# Antibody variants against an actinomycete SH3 domain protein

The target is an SH3 domain-containing protein from Actinomycetes, and this sequence may be just one domain of it.

Target sequence: MRALAAKLTLATVSVALLGGPAHAQVGRDAAGVPGRFVADTEIVAAPGGAVVGMGRNGQRVTINCQAADRNWWHLNAPEAAGWVWQPGQVLREYGTPEPRIC

Starting antibody Fv: VH: EVQLVQSGAEVKKPGESLKISCKGSGYTITNLLVGWVRQMPGKGLEWMGIIDVSFGNTRYSPSFQGQVTISADKSITTAYLQWSSLKASDTAMYYCARFAGLGIGTAPDLWGQGTLVTVSS VL: DIVMTQTPLSSPVTLGQPASISCRSSQSFDLPILLILISWLQQRPGQPPRLLIYELSKRYSGVPDRFSGSGAGTDFTLKISRVEAEDVGVYYCMQGLKGTITFGGGTKVEIK

Structure prediction before any mutation:
Amino acid sequence: MRALAAKLTLATVSVALLGGPAHAQVGRDAAGVPGRFVADTEIVAAPGGAVVGMGRNGQRVTINCQAADRNWWHLNAPEAAGWVWQPGQVLREYGTPEPRIC
Amino acid sequence: EVQLVQSGAEVKKPGESLKISCKGSGYTITNLLVGWVRQMPGKGLEWMGIIDVSFGNTRYSPSFQGQVTISADKSITTAYLQWSSLKASDTAMYYCARFAGLGIGTAPDLWGQGTLVTVSS
Amino acid sequence: DIVMTQTPLSSPVTLGQPASISCRSSQSFDLPILLILISWLQQRPGQPPRLLIYELSKRYSGVPDRFSGSGAGTDFTLKISRVEAEDVGVYYCMQGLKGTITFGGGTKVEIK
Repeated sequence: MRALAAKLTLATVSVALLGGPAHAQVGRDAAGVPGRFVADTEIVAAPGGAVVGMGRNGQRVTINCQAADRNWWHLNAPEAAGWVWQPGQVLREYGTPEPRIC
Repeated sequence: EVQLVQSGAEVKKPGESLKISCKGSGYTITNLLVGWVRQMPGKGLEWMGIIDVSFGNTRYSPSFQGQVTISADKSITTAYLQWSSLKASDTAMYYCARFAGLGIGTAPDLWGQGTLVTVSS
Repeated sequence: DIVMTQTPLSSPVTLGQPASISCRSSQSFDLPILLILISWLQQRPGQPPRLLIYELSKRYSGVPDRFSGSGAGTDFTLKISRVEAEDVGVYYCMQGLKGTITFGGGTKVEIK
């Protein structure tokens, strides 16, 4: 229930991160970490915000950076770029570094 | 230094309510993903559920769904485990642990000291 | 839910000798990325658990190199190359697939 409510409250941050040219967000794109969805996962505009897409179990992603709480990862997925609540739903590839803080 | 400090031991009677706490402290307190783990006397570890302290997202083990409430107060970086009506079978040690911190995936890398809950007539 | 089955239940070991603890999952971890979800914990007598091995084989900070983790598919192993007195305790494997944490039943290591 709280996850559903959190999904709808912050539509603008992911859009701001996606709305600009890739060069305008250089820090987010330059140090991506490869990963994969291991569950169907809502992609939201901002941590706790509105849903903008879905990550599908098995899909590969590039993890751009993470929020200071380390529980929200910003990533590029086939359906959308945005934020996911990562615990148990998105994994980075074995042997890769922790995503940088945004 | 980062620590998880749990509330003290509890002695309760069946039917009473209880709320125990797990407080994070130190310079990394904003990245708390807290799991609760039960250890019954002489038994192994059982995962009860997990909460993101900052955003309130929770996930319960199926065995504990509807049996306990996990909650948080982000203003004091504290997670809670709560019973509305204790049973004698709730007698156990309860640990909190930080999960998915500092780039080590879903591993519990920091543990509280434990809260012993004794429920007896 | 994924069941993690540990053997042996108890492992009495002579000081300086190796110990090997097995953990078997009810579902396969065949994709390499899934192995990042496999961890091992140690619980010394009277203490909280502590992390030993994460991401299948990585030693957590401060863990001696006599501890090693390995495995694939459904079979995972924790090895202690030379058991010391401080290694007495119960060892648990764990997995975190789909945000669901499960532990093995535990293996007690004790000095013979």

The site combines strands and loops. The strands carry R36, W72, W85, L91 and R92, while the loops include V38, P47, D69 to N71, Q86 to Q89, E93 to T96, and E98. Target residues have no prefix, and the antibody's heavy and light chain residues are marked H: and L:. Numbering is sequential along each chain, not an antibody scheme.

All structures and binding outcomes here are computed, and none has been measured. Each design makes one or more replacements in the best design so far, called the reference.

1. The starting antibody has no reliable modelled pose, so its contacts are unknown. Is H:N31->D/H:G101->R/H:I104->Y predicted to hurt binding? No, it is predicted to help greatly, and this design becomes the reference. In CDR-H3, H:Y104 lies against R92 and Y94 and hydrogen-bonds to the G95 backbone, while H:R101 rests on R70 despite their shared positive charge. H:D31 grazes D69 and N71. Tyrosine's ring and hydroxyl plausibly suit this partly aromatic, partly polar patch, but the gain belongs to the three replacements together.

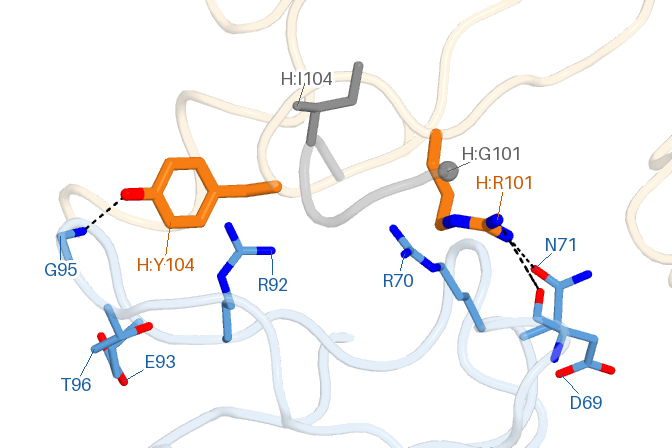
H:G101->R and H:I104->Y near R70, N71, R92 and G95, with old side chains gray, new ones orange and target residues blue. Throughout, dashed lines are the polar contacts of just the one model drawn; the description keeps to bonds found in a majority of the models.

2. H:F55->N/H:R59->M/H:Y104->K alters a phenylalanine lying on P47 and W72, an arginine that bonds to the P87 backbone and touches Q89, and the tyrosine on R92, Y94 and G95. Is this variant expected to bind less or more tightly than the reference? Far less tightly, and it is dropped. No dependable pose remains to inspect. Losing both aromatic rings and placing a positive lysine near R92 are plausible causes.

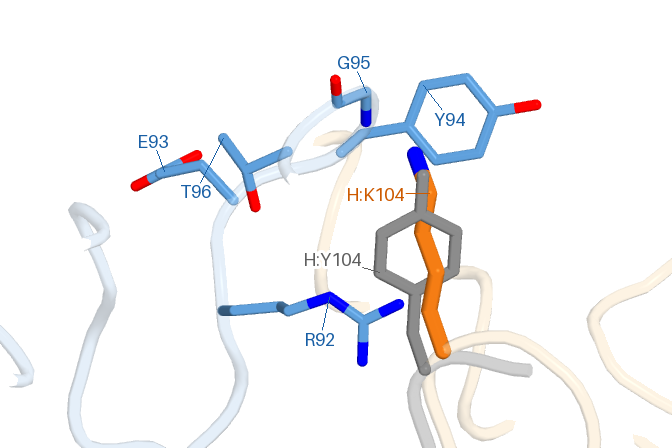
H:Y104->K laid onto the reference's pose, beside R92, Y94 and G95.

3. In CDR-L1, L:L31 rests on R36 and L:L34 on V38. Does L:L31->D/L:L34->Y reduce predicted affinity? No, it seems to increase, making this the new reference. The pose shifts, and L:D31 forms a salt bridge with R36, although it also sits near the negative E93. L:Y34 keeps the contact with V38. Giving R36 an opposite charge is an appealing explanation, but the tyrosine may contribute too.

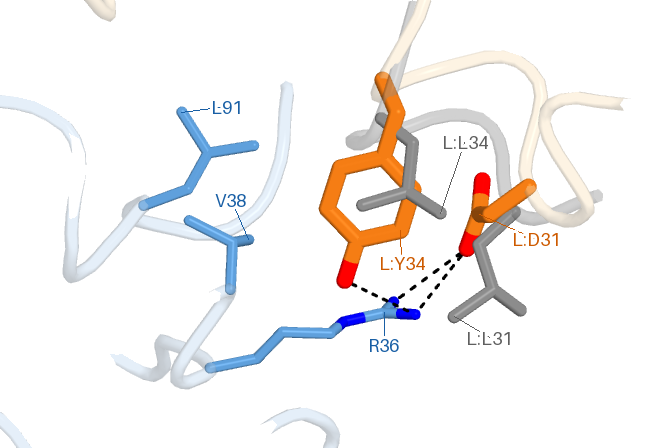
L:L31->D and L:L34->Y with R36, V38 and L91.

4. H:R59 hydrogen-bonds to the P87 backbone and leans on Q89. Would H:R59->K hurt binding in the model? No, it is essentially neutral, and the reference keeps its arginine. The pose moves and the lysine hydrogen-bonds to Q89. One long, positive hydrogen-bond donor apparently can stand in for another beside this loop.

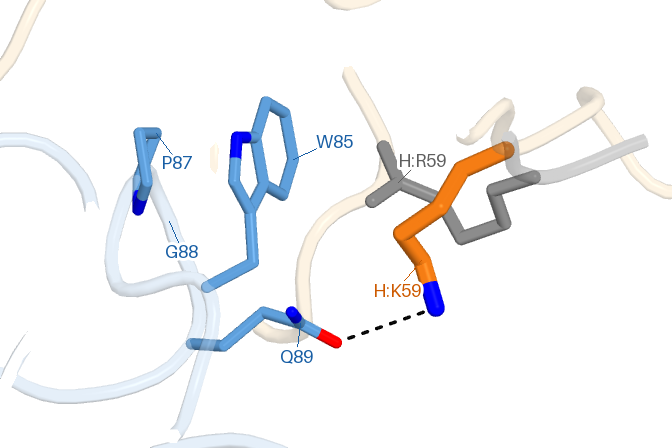
H:R59->K beside W85, P87, G88 and Q89.

5. H:L33->S/H:F55->L/L:Y34->V changes the residues that cover W85 and P87, P47 and W72, and V38, respectively. Is predicted binding looser or tighter? Looser, so the reference stands. In a shifted pose, H:S33 hydrogen-bonds to N71, H:L55 reaches W72 but not P47, and L:V34 still touches V38. Hydrogen bonds rearrange elsewhere, and the backbone link between L:K98 and V38 disappears. The smaller side chains probably cover the nonpolar surface less well, though their effects cannot be separated.

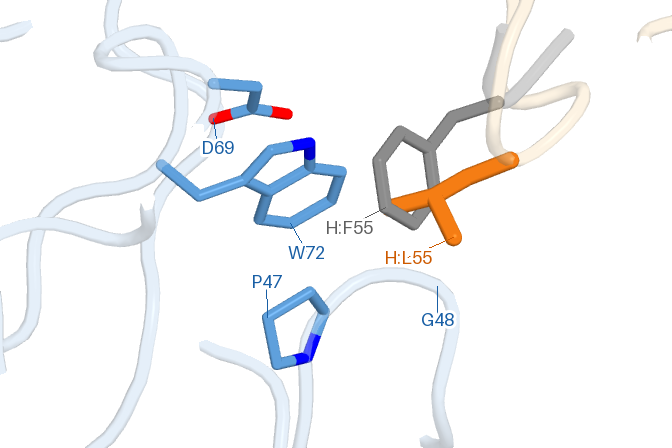
H:F55->L with P47, G48, D69 and W72.

6. H:L33, in CDR-H1, sits against W85 and P87. Does H:L33->I lower the computed affinity? No, it appears to rise, and this design takes over as the reference. The pose adjusts so that isoleucine touches N71 as well as W85 and P87. The H:D31 backbone gains a hydrogen bond to N71, while H:R101 stops packing against R70. Isoleucine branches closer to the backbone than leucine, a shape that may fit this spot better.

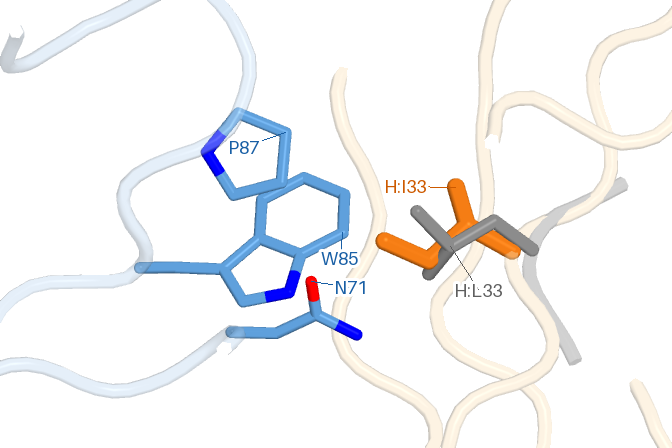
H:L33->I among N71, W85 and P87.

7. H:R59->N/L:I36->F replaces the arginine on P87 and Q89 and an isoleucine resting on L91 and Y94. Is it expected to hurt binding? Yes, predicted binding suffers badly, and neither replacement is kept. H:N59 makes no lasting contact, and the bond from H:D31 to N71 is lost. L:F36 still meets L91 and Y94. Asparagine is probably too short to do the arginine's job, though the bulkier phenylalanine could also be responsible.

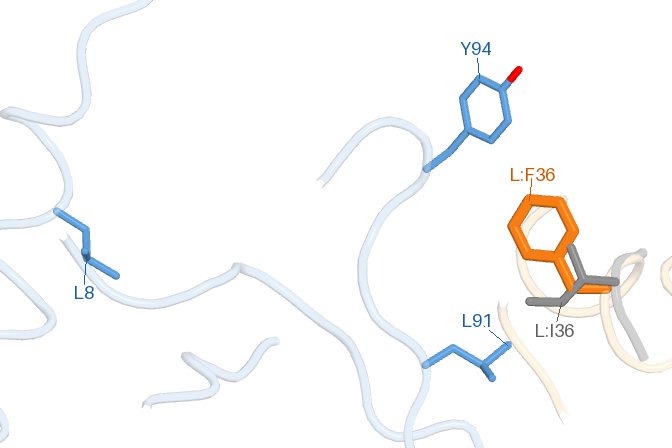
L:I36->F with the target's L8, L91 and Y94.

8. L:I33 nestles against R36, L91 and E93. Should the L:I33->L variant bind less or more tightly than the reference? About equally, by prediction, so isoleucine stays. Leucine keeps the same partners and adds Y94. This position seems to accept either shape of medium-sized hydrophobic side chain, and an extra contact need not bring a benefit.

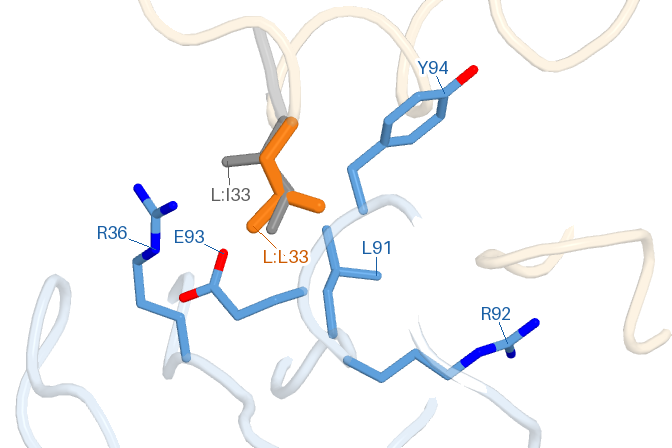
L:I33->L beside R36, L91, E93 and Y94.

9. L:I36 lies on L91 and Y94. Does L:I36->L reduce modelled affinity? No, it seems steady, and the reference is unchanged. Leucine touches the same target residues, while contacts elsewhere come and go, mostly on the heavy chain. Similar size and hydrophobicity probably explain why the two are interchangeable here.

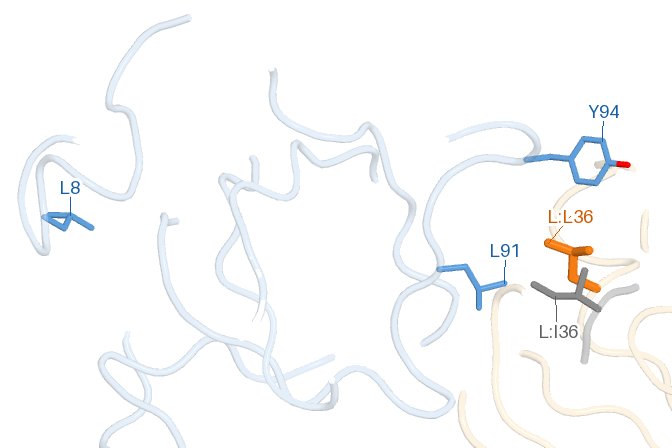
L:I36->L with the target's L8, L91 and Y94.

10. H:T106->G/L:I33->P affects a threonine touching P87 and the isoleucine on R36, L91 and E93. Does it hurt predicted binding? Yes, severely, and the design is set aside. The model finds no convincing pose. Glycine removes the side chain that meets P87 and may loosen CDR-H3, while proline may distort CDR-L1 by restricting its backbone. Either could account for the loss.

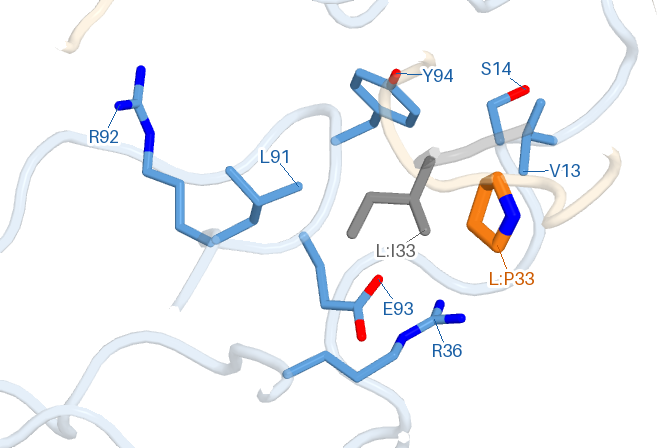
L:I33->P laid onto the reference's pose, near R36, L91, E93 and Y94.

11. H:T30 only brushes D69. With H:T30->I, is binding expected to be weaker or stronger? Much the same, so the replacement is not carried forward. Isoleucine settles against A68 and D69, and H:R101 packs against R70 again. This position probably lies at the rim of the interface, where a greasy side chain next to an aspartate earns little.

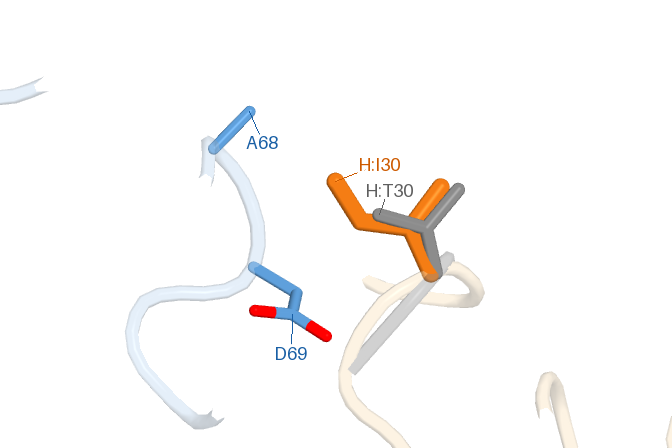
H:T30->I next to A68 and D69.

12. H:R101->L/L:I33->L changes an arginine that hydrogen-bonds to the R70 backbone and forms a salt bridge with E98, close to the positive R92. It also changes the isoleucine on R36, L91 and E93. Does predicted affinity fall? Yes, it seems to fall sharply, and the reference holds. No trustworthy pose emerges. Since L:I33->L alone is neutral in design 8, the likely cause is H:R101->L, as leucine can make neither of the arginine's polar interactions.

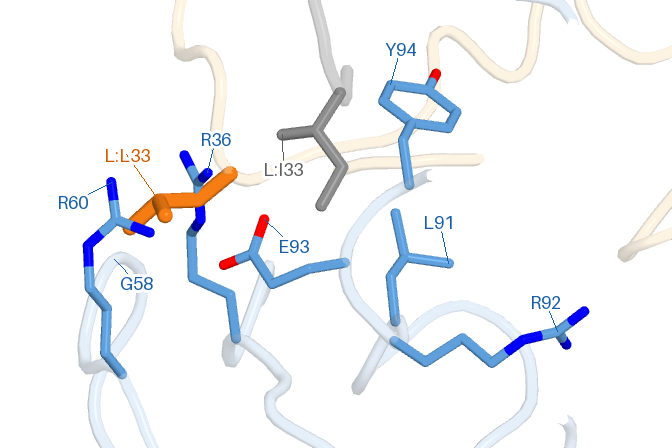
L:I33->L laid onto the reference's pose, with R36, L91, E93 and Y94.

13. H:F55 covers P47 and W72, whereas L:P32 has no consistent target contact. Would H:F55->L/L:P32->E hurt binding in the model? Yes, it suffers, and the pair is discarded. The L:E32 backbone hydrogen-bonds to Y94, but H:L55 loses P47, and H:D31 and H:I33 lose contacts with N71. Design 5 also carries H:F55->L and also does worse, which suggests that the ring matters, although neither design isolates it.

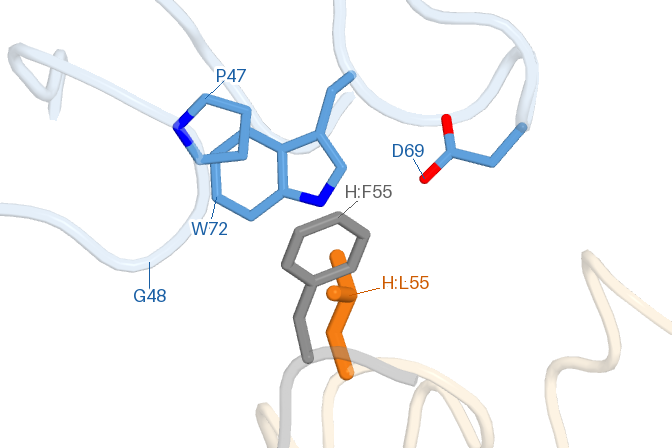
H:F55->L near P47, G48, D69 and W72.

14. H:G103->R/L:G96->A adds side chains to glycines that lightly touch R92 and G88, respectively. Is the variant predicted to bind less or more tightly? Much less tightly, so both glycines stay. H:R103 finds no stable partner, and L:A96 still only skims G88. H:R101 loses its salt bridge with E98, and H:I33 comes off W85. A large positive side chain near R92 may disturb CDR-H3, though the alanine cannot be cleared of blame.

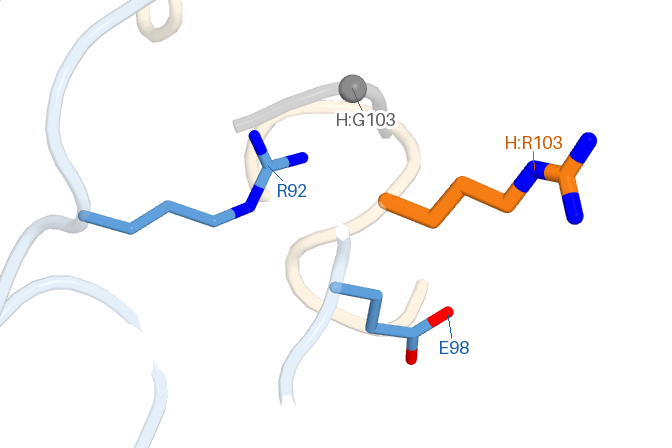
H:G103->R with R92 and E98.

15. H:G103->W/L:P32->L/L:Y34->D replaces the glycine near R92, a proline with no regular partner, and the tyrosine on V38. Does it reduce computed affinity? Yes, apparently by a lot, and the reference remains. The H:W103 backbone hydrogen-bonds to R92, L:L32 stays unengaged, and L:D34 trades V38 for a salt bridge with R36. These new bonds do not explain the drop. Uncovering V38 or putting bulk in place of a flexible glycine may outweigh them.

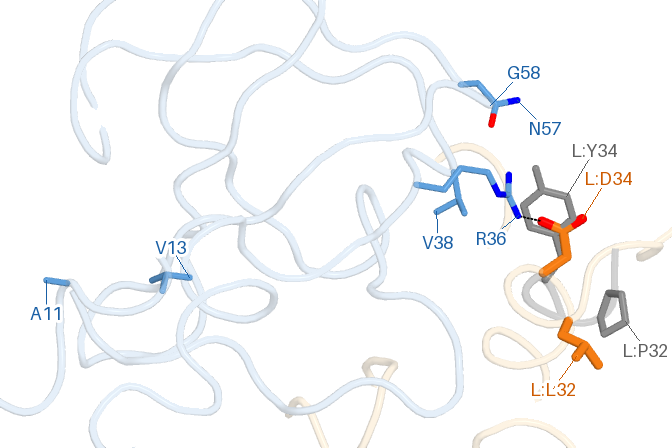
L:P32->L and L:Y34->D near R36, V38, N57 and G58.

16. H:T30 grazes D69, and L:I33 sits on R36, L91 and E93. Is H:T30->R/L:I33->D expected to hurt binding? Yes, predicted binding weakens, and the design is not kept. H:R30 makes only glancing contact with A68 and D69. L:D33 hydrogen-bonds to the Y94 backbone but gives up the isoleucine's packing. A negative charge near the nonpolar L91 and acidic E93 seems the likelier problem, though the arginine is not tested alone.

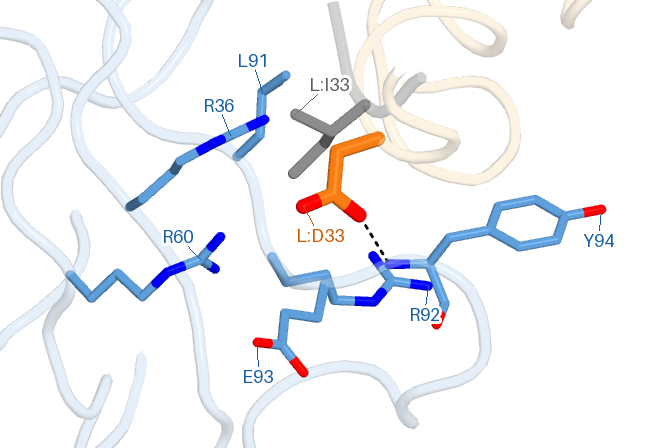
L:I33->D among R36, L91, E93 and Y94.

17. H:I33 fits against N71, W85 and P87. Does H:I33->T give looser or tighter modelled binding? About the same, and isoleucine is retained. Threonine only brushes those residues, and the hydrogen bonds from H:D52 to W85 and L:G99 to G88 disappear. New packing elsewhere, including H:N57 on W85, may compensate. Threonine also shares isoleucine's branching next to the backbone, which leucine and serine lack, so shape may count for more than hydrophobicity here.

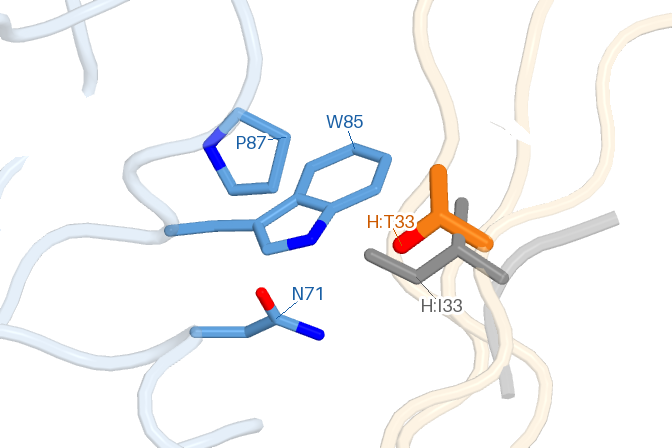
H:I33->T with N71, W85 and P87.

18. H:R101 links the R70 backbone and E98 while lying near R92. Does H:R101->G reduce predicted affinity? Yes, it seems to drop steeply, so the arginine stays. Glycine scarcely reaches R70 and N71, the pose shifts, and the heavy chain loses contacts with N71, W72 and W85. This single replacement supports the reading of design 12: the arginine's reach and polar bonds probably help hold the heavy chain in place.

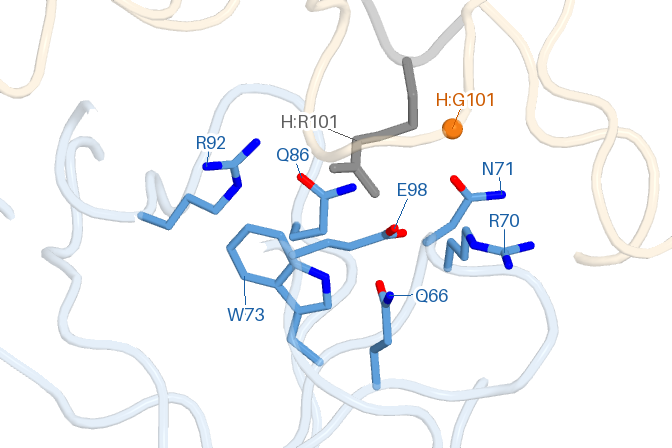
H:R101->G near R70, N71, R92 and E98.

The best design overall is design 6, which is predicted to bind far better than the start and has a confidently modelled interface. It carries H:N31->D/H:L33->I/H:G101->R/H:I104->Y and L:L31->D/L:L34->Y.

Final sequence: VH: EVQLVQSGAEVKKPGESLKISCKGSGYTITDLIVGWVRQMPGKGLEWMGIIDVSFGNTRYSPSFQGQVTISADKSITTAYLQWSSLKASDTAMYYCARFARLGYGTAPDLWGQGTLVTVSS VL: DIVMTQTPLSSPVTLGQPASISCRSSQSFDDPIYLILISWLQQRPGQPPRLLIYELSKRYSGVPDRFSGSGAGTDFTLKISRVEAEDVGVYYCMQGLKGTITFGGGTKVEIK

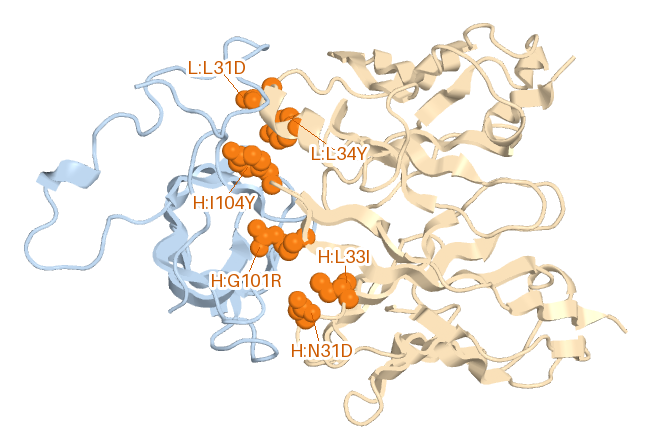
The whole final complex, with the target pale blue, the antibody pale orange and side chains that differ from the start as orange spheres.

On the heavy chain, the predictions most clearly favor arginine at H:101, reaching E98 and the R70 backbone. At H:33, over N71, W85 and P87, they favor a side chain branched near the backbone, either isoleucine or threonine. H:59 does well with a long, positive donor, arginine or lysine, beside Q89. Aromatic rings also appear preferred at H:55, on P47 and W72, and at H:104, on R92 and Y94, though that evidence comes only from combined replacements.

On the light chain, the predictions favor isoleucine or leucine at L:33 and L:36, around L91. Aspartate at L:31, facing R36, and tyrosine at L:34, on V38, are favored as a pair.

They argue against leucine or glycine at H:101. With less certainty about each individual cause, they also argue against bulk at H:103, a short side chain at H:59, proline or aspartate at L:33, and trading nonpolar packing for an extra hydrogen bond or salt bridge.